Mutating a nanobody against the copper chaperone CopZ

The target is the copper chaperone CopZ from Flavobacteriaceae.

Target sequence: MKHRYQINGISCGGCVTRVKKTLEEHPNIENVEIFLQPVGATIVKMNKKLTVEELQGQLNELDGYTIAEIN

Starting nanobody, numbered sequentially along the chain: QVQLQESGGGLVQAGGSLRLSCAASGRNAFLNAMGWFRQAPGKEREFVTAIESYDGRTNYADSVKGRFTISRDNAKNTAYLQMNSLKPEDTAVYYCAGRYGARRGDLTNLKYWGQGTQVTVSS

The two are predicted to dock like this:
Amino acid sequence: MKHRYQINGISCGGCVTRVKKTLEEHPNIENVEIFLQPVGATIVKMNKKLTVEELQGQLNELDGYTIAEIN
Amino acid sequence: QVQLQESGGGLVQAGGSLRLSCAASGRNAFLNAMGWFRQAPGKEREFVTAIESYDGRTNYADSVKGRFTISRDNAKNTAYLQMNSLKPEDTAVYYCAGRYGARRGDLTNLKYWGQGTQVTVSS
């Protein structure tokens, strides 16, 4: 089940790799795709939907990244 | 950064009970793992217990199994430690600890720490 998010703080390909890896460490996240065009557009595939607060918690392993749902 | 604040410590007779609380606050207060460590005078800090948010699994040190119970309220970002059948050897400073990210494996890898609360068990 795929959901769309905006991740702020993304500036380069290295950031994408770190953020993707960090999010995918969560056992309920199957796959994360983070785009640089438009920057920070993100698709998360989850076997159990996480709240945006839970996703932000996962990102807080890294400094400087925020996540929000896209309406 | 998350801030952890313990409460509920104090002086209790052997055989008694205490309940510790740890409130997580700050800009990003959701911690996927929360738990407790303790340190008695002259000893190394030791793991007591932890709980994982996404599946509720727990881990307990052998010395506290059957006497201590961890729980959490994810909506309040608060963890609780119910300590029953207290013994003088449980006397220590109890530290709340947490980790932001969920992952499989060991619940002892916690990175953020409270200031500690004293628990003293008299004989």
């Amino acid at each position: 089940m795929k959901h769309r998010y905006q991740i702020n703080g993304i500036s380069c390909g290295g950031c994408v790799t770190r953020v993707k890896k960090t999010l995918e460490e969560h056992p309920n996240i199957e796959n994360v795709e983070i785009f640089l065009q438009p920057v920070g557009a993100t698709i998360v595939k989850m076997n159990k939907k996480l709240t945006v607060e839970e996703l932000q918690g996962q990102l807080n392993e890294l400094d400087g990244y925020t996540i929000a749902e896209i309406n | 950064q998350v801030q952890l604040q313990e409460s509920g410590g104090g002086l209790v007779q052997a055989g008694g009970s205490l309940r510790l609380s740890c409130a997580a606050s700050g800009r990003n207060a959701f911690l996927n793992a929360m738990g407790w460590f303790r340190q008695a005078p002259g000893k190394e800090r030791e793991f007591v217990t932890a709980i994982e948010s996404y599946d509720g699994r727990t881990n307990y040190a052998d010395s506290v199994k059957g006497r201590f119970t961890i729980s959490r309220d994810n909506a309040k970002n608060t963890a609780y430690l119910q300590m029953n059948s207290l013994k003088p050897e449980d006397t220590a400073v109890y530290y709340c600890a947490g980790r932001y990210g969920a992952r499989r494996g060991d619940l002892t890898n916690l990175k953020y720490w409270g200031q500690g609360t004293q628990v003293t068990v008299s004989s």

Every structure and every effect on binding described here is a computational prediction, not a measurement.

Q: Is the predicted effect of Lys111→Ser on the nanobody's affinity enhancing, neutral or detrimental?

A: Neutral. Lys111, in the binder's CDR3 loop, only grazes target Glu61, and serine makes no lasting contact. There seems to be little to lose here, and the starting design remains the baseline.

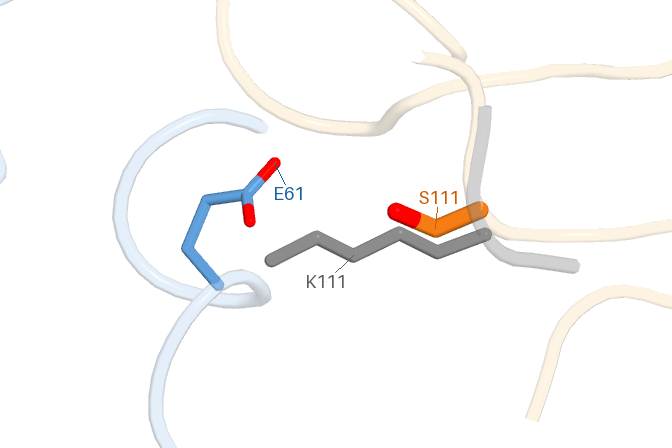
Lys111→Ser beside target Glu61, with the old side chain in gray, the new one in orange and the target in blue. Only one of the repeated predictions is pictured each time, with dashes for its possible hydrogen bonds; some don't hold up in repeat predictions, and the text doesn't count them.

Q: If we introduce Ala102→Gly and Lys111→Gly together, does predicted binding go down?

A: No, it holds about steady. In CDR3, Gly102 gives up alanine's packing against target His26 but keeps the backbone hydrogen bond to target Gln58, which needs no side chain. Position 111 loses its faint contact, and binder Asn28 shifts from target Asn60 to Gln56. Neither mutation is kept.

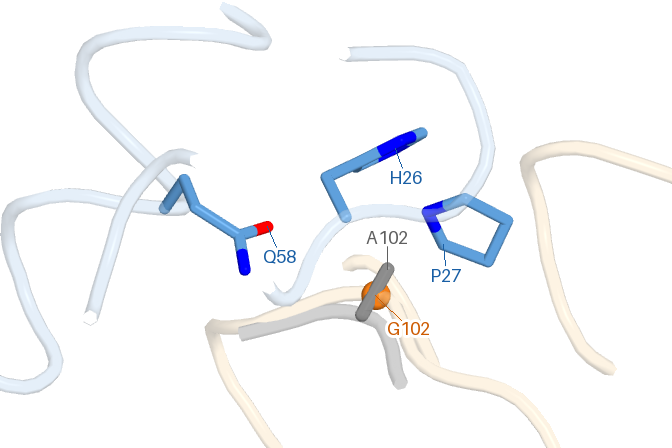
Ala102→Gly with target His26, Pro27 and Gln58.

Q: Is the nanobody expected to bind better with Ala102→Glu?

A: No, worse. Alanine fits against target His26 and bonds to Gln58, whereas the mutant cannot be placed on the target with confidence. A long, charged side chain may be too much for a spot that accepts alanine or glycine, and Ala102 stays.

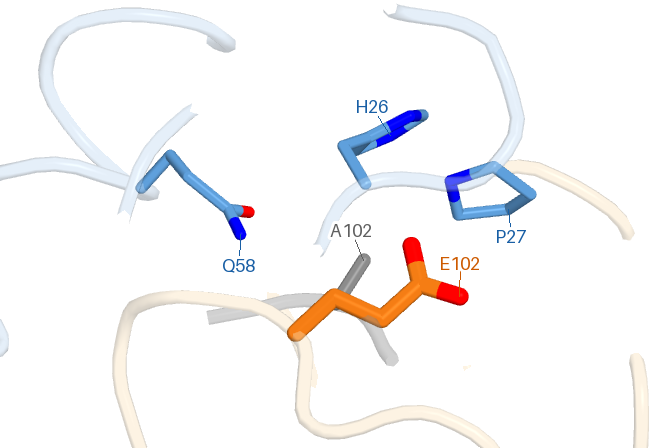
Ala102→Glu with target His26, Pro27 and Gln58.

Q: Is a mutant with Tyr100→Leu and Arg103→Glu predicted to bind more tightly than the baseline?

A: No, less tightly. In the baseline's CDR3, Tyr100 rests against target Asn60 and Glu61, while Arg103 brushes target Glu25 and Pro27. The mutant has no reliable pose. Losing the aromatic ring or reversing a charge near a glutamate could each be responsible, and both mutations are dropped.

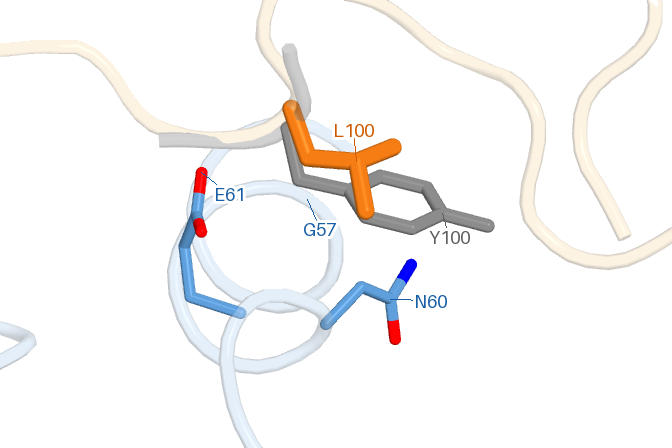
Tyr100→Leu with target Gly57, Asn60 and Glu61.

Q: Does computed binding rise after Gly101→Pro?

A: No, it falls. Binder Gly101 hydrogen-bonds to target Glu61 through its backbone. Proline has no amide hydrogen to donate and restricts the loop's shape, either of which could explain the loss, though the mutant's placement is too uncertain to tell. Glycine stays.

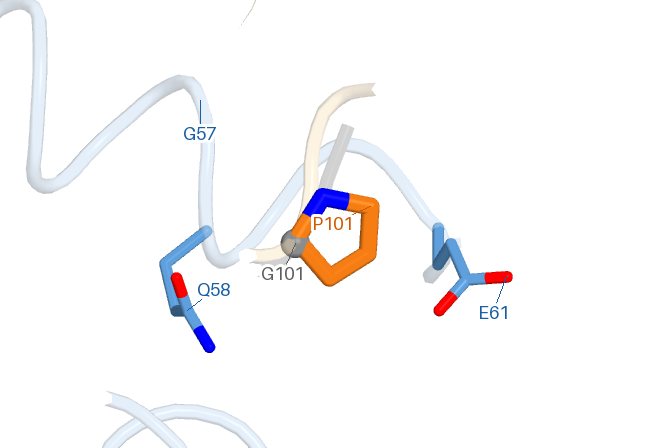
Gly101→Pro with target Gly57, Gln58 and Glu61.

Q: May I ask whether Arg99→Lys reduces the binder's predicted hold on the target?

A: No, the hold is much the same. Arg99 in CDR3 only just reaches target Glu61, while lysine keeps the positive charge and packs against it. Binder Asn32 also gains packing on target Glu54 and hydrogen bonds to that residue's backbone and to Gln58. The extra contacts bring no clear benefit, so the baseline stands.

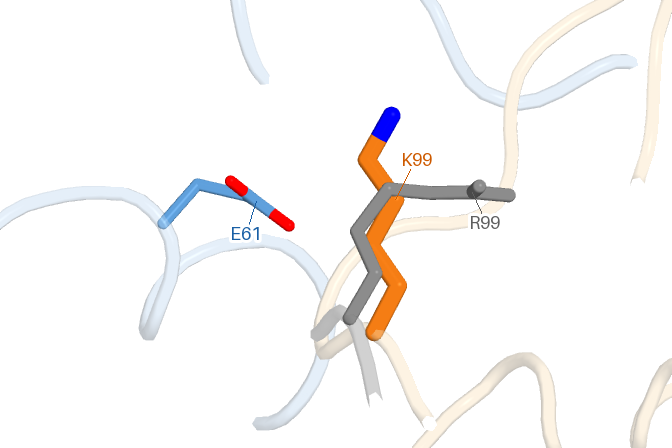
Arg99→Lys with target Glu61.

Q: How should we classify the predicted effect of Gly56→Asp on affinity: enhancing, neutral or detrimental?

A: Enhancing, and this mutant becomes the baseline. Neither residue at this CDR2 position makes steady contact with the target. Binder Asn32 gains contacts with target Glu54 and Gln58, but the same ones appeared with the neutral Arg99→Lys, so the contacts alone do not explain the gain.

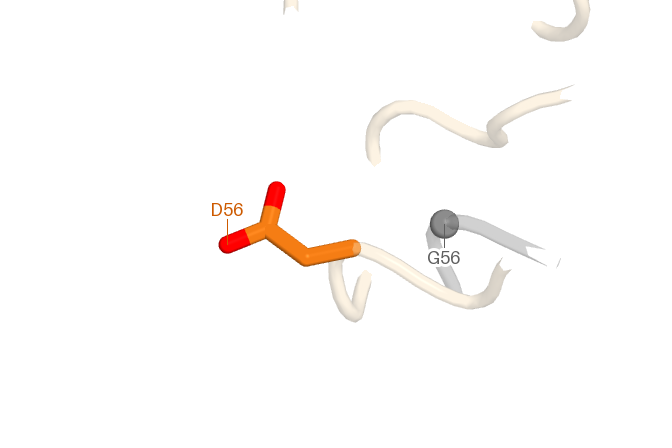
Gly56→Asp, with no target residue near enough to draw.

Q: So if we introduce Glu52→Asp, does predicted binding go down?

A: Yes, it drops sharply. Glu52 in CDR2 has no stable contact with the target, yet shortening it by one carbon leaves the binder without a dependable pose. Direct contacts offer no explanation, though the glutamate might support the binder's own loops. Glu52 is retained.

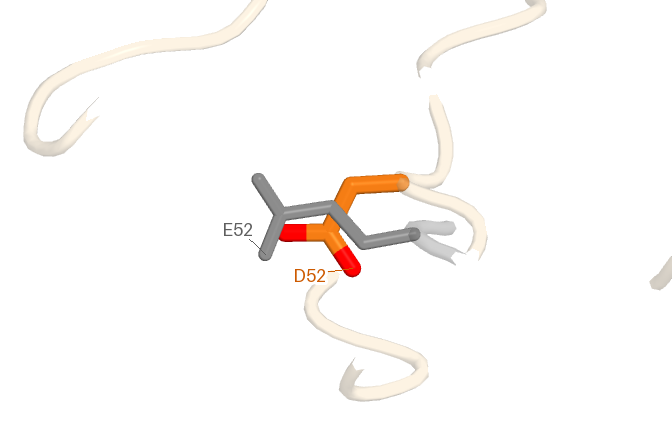
Glu52→Asp, with no target residue near enough to draw.

Q: Is the nanobody predicted to bind better with Tyr54→Gln?

A: Yes, better. In the current baseline, Tyr54 of CDR2 lies against target His26 and Asn28 and makes backbone hydrogen bonds to target Lys48 and Glu54. Glutamine leaves the first pair and both packs and hydrogen-bonds with the second. Its amide can donate and accept hydrogen bonds, which plausibly suits these oppositely charged neighbours. Gln54 joins Asp56 in the baseline.

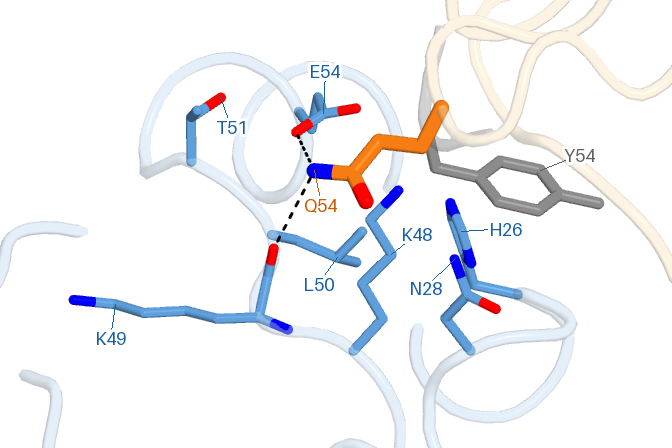
Tyr54→Gln with target residues including His26, Asn28, Lys48 and Glu54.

Q: Is the Gly101→Asp mutant expected to bind more tightly than the baseline?

A: No, far less tightly. The backbone hydrogen bond to target Glu61 disappears, and the aspartate, now against target Gln58, puts a negative charge close to Glu61. Binder Arg57 and Tyr112 gain hydrogen bonds to target Asn28 and Glu61 respectively, while binder Asn32 loses its packing. Repulsion probably contributes, and since proline also did poorly, the loop may need glycine's shape. The mutant is set aside.

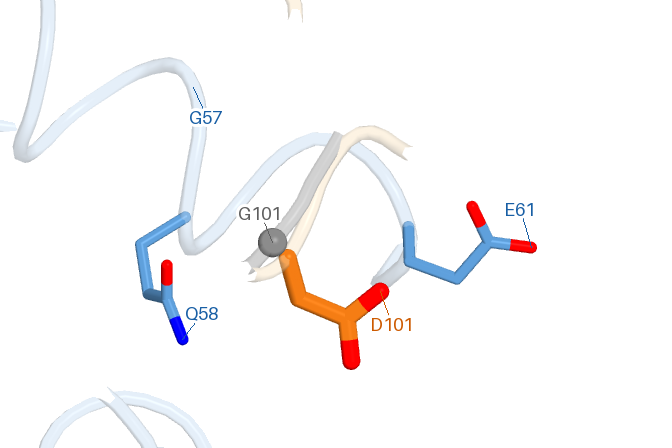
Gly101→Asp with target Gly57, Gln58 and Glu61.

Q: Does computed binding rise after Ala33→Val and Lys111→Asn?

A: Yes, it rises, and both enter the baseline. Position 33 in CDR1 makes no steady target contact before or after. Lys111 by now forms a salt bridge with target Glu61, which asparagine gives up. Hydrogen bonds from binder Asn32 to target Gln58 and from binder Arg104 to the backbone of target Pro27 also go. These losses do not explain an improvement, and neither mutation can take the credit alone.

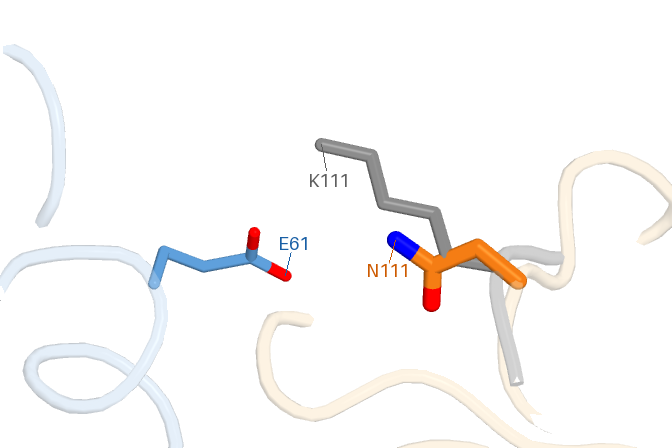
Lys111→Asn with target Glu61.

Q: On this baseline, does Glu52→Asp reduce the binder's predicted hold?

A: Yes, the hold is reduced. Binder Glu52 now skims target Pro27, and aspartate loses that touch, while binder Asn32 regains its bond to target Gln58. Such small changes hardly account for the result, but the longer side chain is preferred in both backgrounds, and it stays.

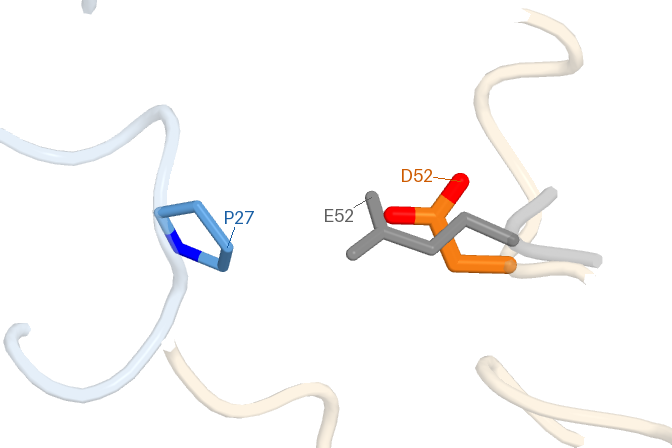
Glu52→Asp with target Pro27.

Q: Taken together, are Asn28→Ser and Glu52→Asp enhancing, neutral or detrimental for predicted affinity?

A: Strongly detrimental. Binder Asn28 in CDR1 packs against target Asn60, which the shorter serine scarcely reaches. Asp52 again loses touch with target Pro27, and binder Tyr100 stops packing against target Glu61. The drop exceeds that of Glu52→Asp alone on this baseline, suggesting that serine adds a cost, at least in this pairing. Neither is kept.

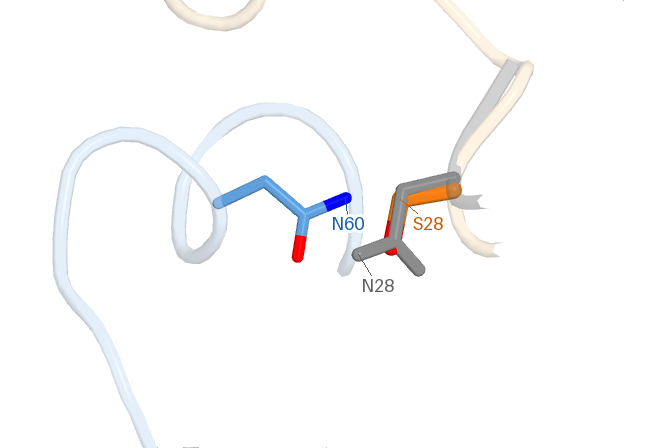
Asn28→Ser with target Asn60.

Q: If we introduce Arg103→His, does modelled binding go down?

A: Yes, by a lot. Arg103 in CDR3 now forms salt bridges with both Glu25 and Glu61 of the target. Histidine, shorter and mostly uncharged, merely rests against Glu25, and the bridge from binder Arg99 to target Glu61 is lost too. This acidic patch appears to need a long, positive side chain, and Arg103 stays.

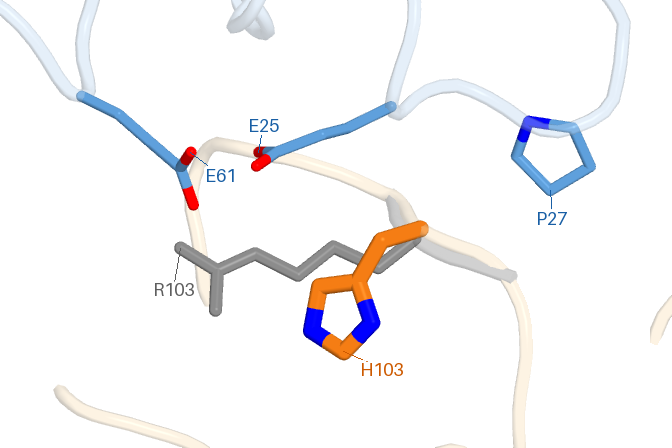
Arg103→His with target Glu25, Pro27 and Glu61.

Q: Is the nanobody expected to bind better with Phe30→His?

A: No, much worse. Phe30 in CDR1 lies across target Glu53 and Glu54, whereas histidine keeps only Glu53. The larger, nonpolar ring probably covers the carbon stretches of those glutamates better. New contacts from binder Asn32 to target Gly57 and Gln58 do not make up the difference, and the baseline is unchanged.

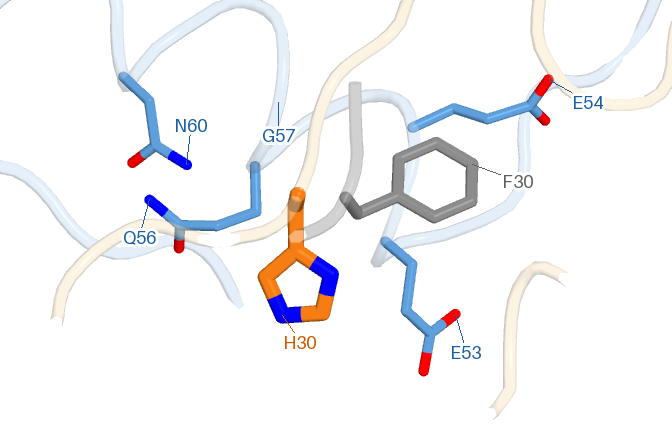
Phe30→His with target residues including Glu53 and Glu54.

Q: Is the Arg103→Glu mutant predicted to bind more tightly than the baseline?

A: No, far less tightly. No trustworthy pose emerges, but the mutation would put a negative charge where arginine bridges target Glu25 and Glu61, likely turning attraction into repulsion. That agrees with the histidine result, and arginine is kept.

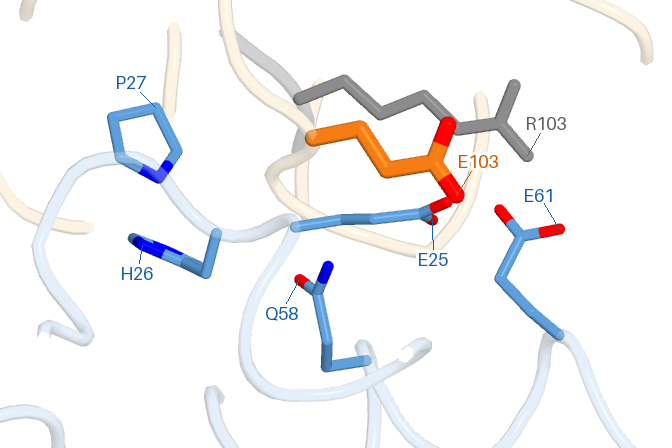
Arg103→Glu laid onto the earlier design's pose, with target residues including Glu25 and Glu61.

Q: Does computed binding rise after Arg104→Leu?

A: No, it falls steeply. Arg104 in CDR3 hydrogen-bonds to the backbone of target Glu24, His26 and Ile29, pairs its own backbone with that of Glu25, and leans on Pro27. Leucine retains only the Pro27 packing, as its side chain has no hydrogen-bond donors. Losing this network probably outweighs the bond regained between binder Asn32 and target Gln58. Arg104 stays.

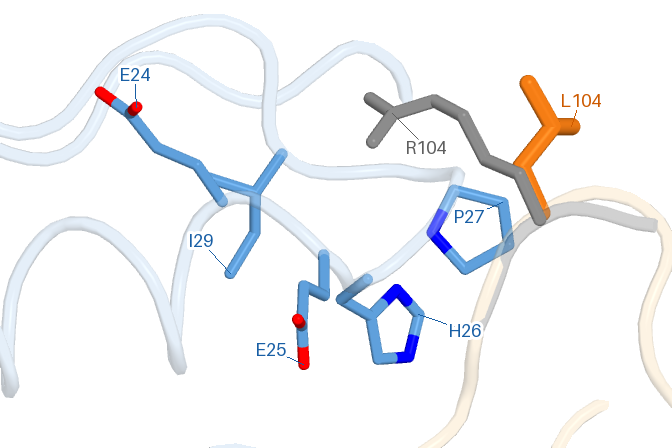
Arg104→Leu with target Glu24, Glu25, His26, Pro27 and Ile29.

Q: May I ask whether Asn32→Asp reduces the predicted hold on the target?

A: Yes, the hold is greatly reduced. Asn32 in CDR1 sits against target Glu54 and hydrogen-bonds to its backbone. Aspartate is similar in size, but it lacks the amide donor and would bring a negative charge next to that glutamate. This is a likely cause, although the mutant cannot be confidently positioned. It is not carried forward.

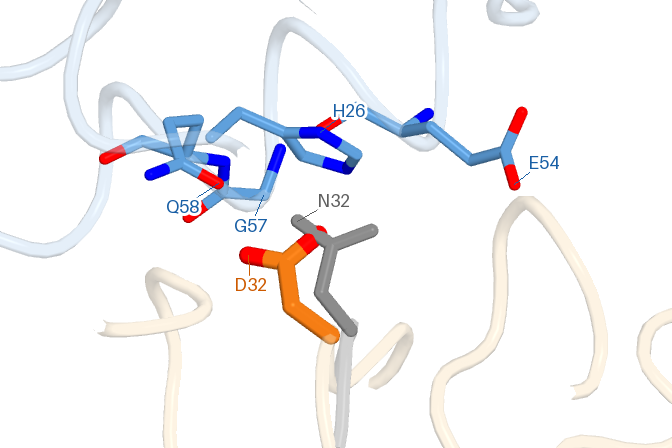
Asn32→Asp laid onto the earlier design's pose, with target His26, Glu54, Gly57 and Gln58.

Q: Is Arg104→Met enhancing, neutral or detrimental for predicted affinity?

A: Detrimental. Like leucine, methionine keeps the packing against target Pro27 but loses all of arginine's hydrogen bonds to the target backbone. Binder Asp55 gains a salt bridge with target Lys48, and binder Asn32 bonds to target Gln58, without closing the gap. A long, flexible chain seems insufficient without arginine's polar tip, so the baseline stands.

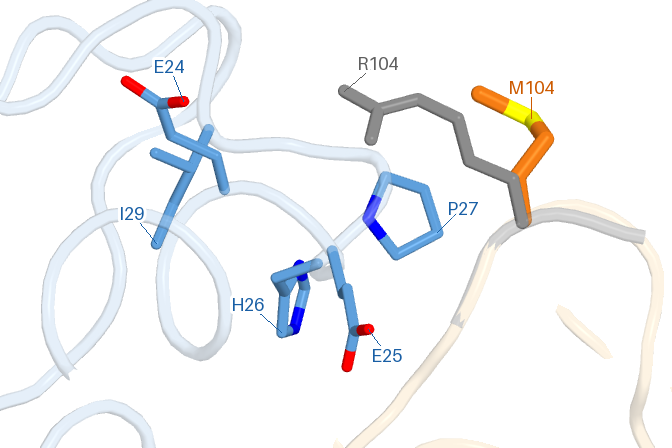
Arg104→Met with target Glu24, Glu25, His26, Pro27 and Ile29.

The best design overall carries Ala33→Val, Tyr54→Gln, Gly56→Asp and Lys111→Asn. It is predicted to bind far better than the starting nanobody, with moderate confidence in the modelled interface.

Final sequence: QVQLQESGGGLVQAGGSLRLSCAASGRNAFLNVMGWFRQAPGKEREFVTAIESQDDRTNYADSVKGRFTISRDNAKNTAYLQMNSLKPEDTAVYYCAGRYGARRGDLTNLNYWGQGTQVTVSS

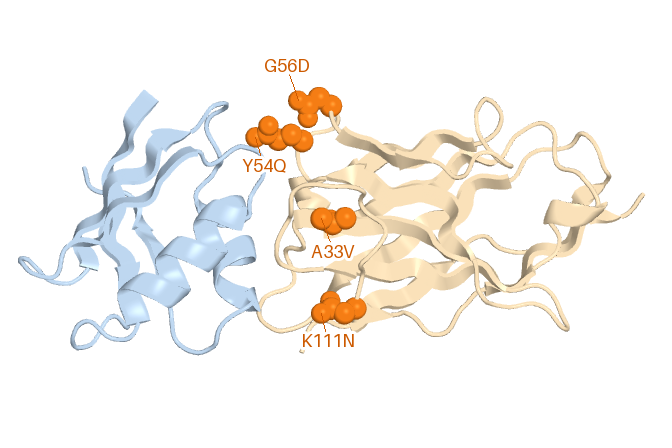
The whole final complex, with the target in pale blue, the binder in pale orange and the side chains that differ from the start as orange spheres.

So what does CopZ want from a binder? The site is rich in glutamate, and the predictions favor a CDR3 that meets it with positive charges and hydrogen-bond donors. Binder Arg103 bridges target Glu25 and Glu61, and binder Arg104 grips the target backbone from Glu24 to Ile29. Binder Arg99 also pairs with target Glu61, though lysine does about as well in the starting design. Between them, the predictions favor glycine at 101 and a small residue at 102, whose backbones bond to target Glu61 and Gln58, with binder Tyr100 packed alongside.

In CDR1, they favor Phe30's nonpolar ring over target Glu53 and Glu54, Asn32's neutral amide against target Glu54, and probably Asn28 against target Asn60. In CDR2, they favor Gln54, which joins binder Ser53 in bonding to target Glu54, and Asp56, which forms a salt bridge with target Lys48 in the final model. Binder Val33 and Asn111 are supported only as a pair.

The predictions disfavor acidic residues at binder positions 32, 101, 102 and 103, proline at 101, histidine at 30 or 103, and nonpolar replacements for Arg104. They also consistently disfavor shortening binder Glu52 to aspartate, a reminder that a residue can matter while hardly meeting the target.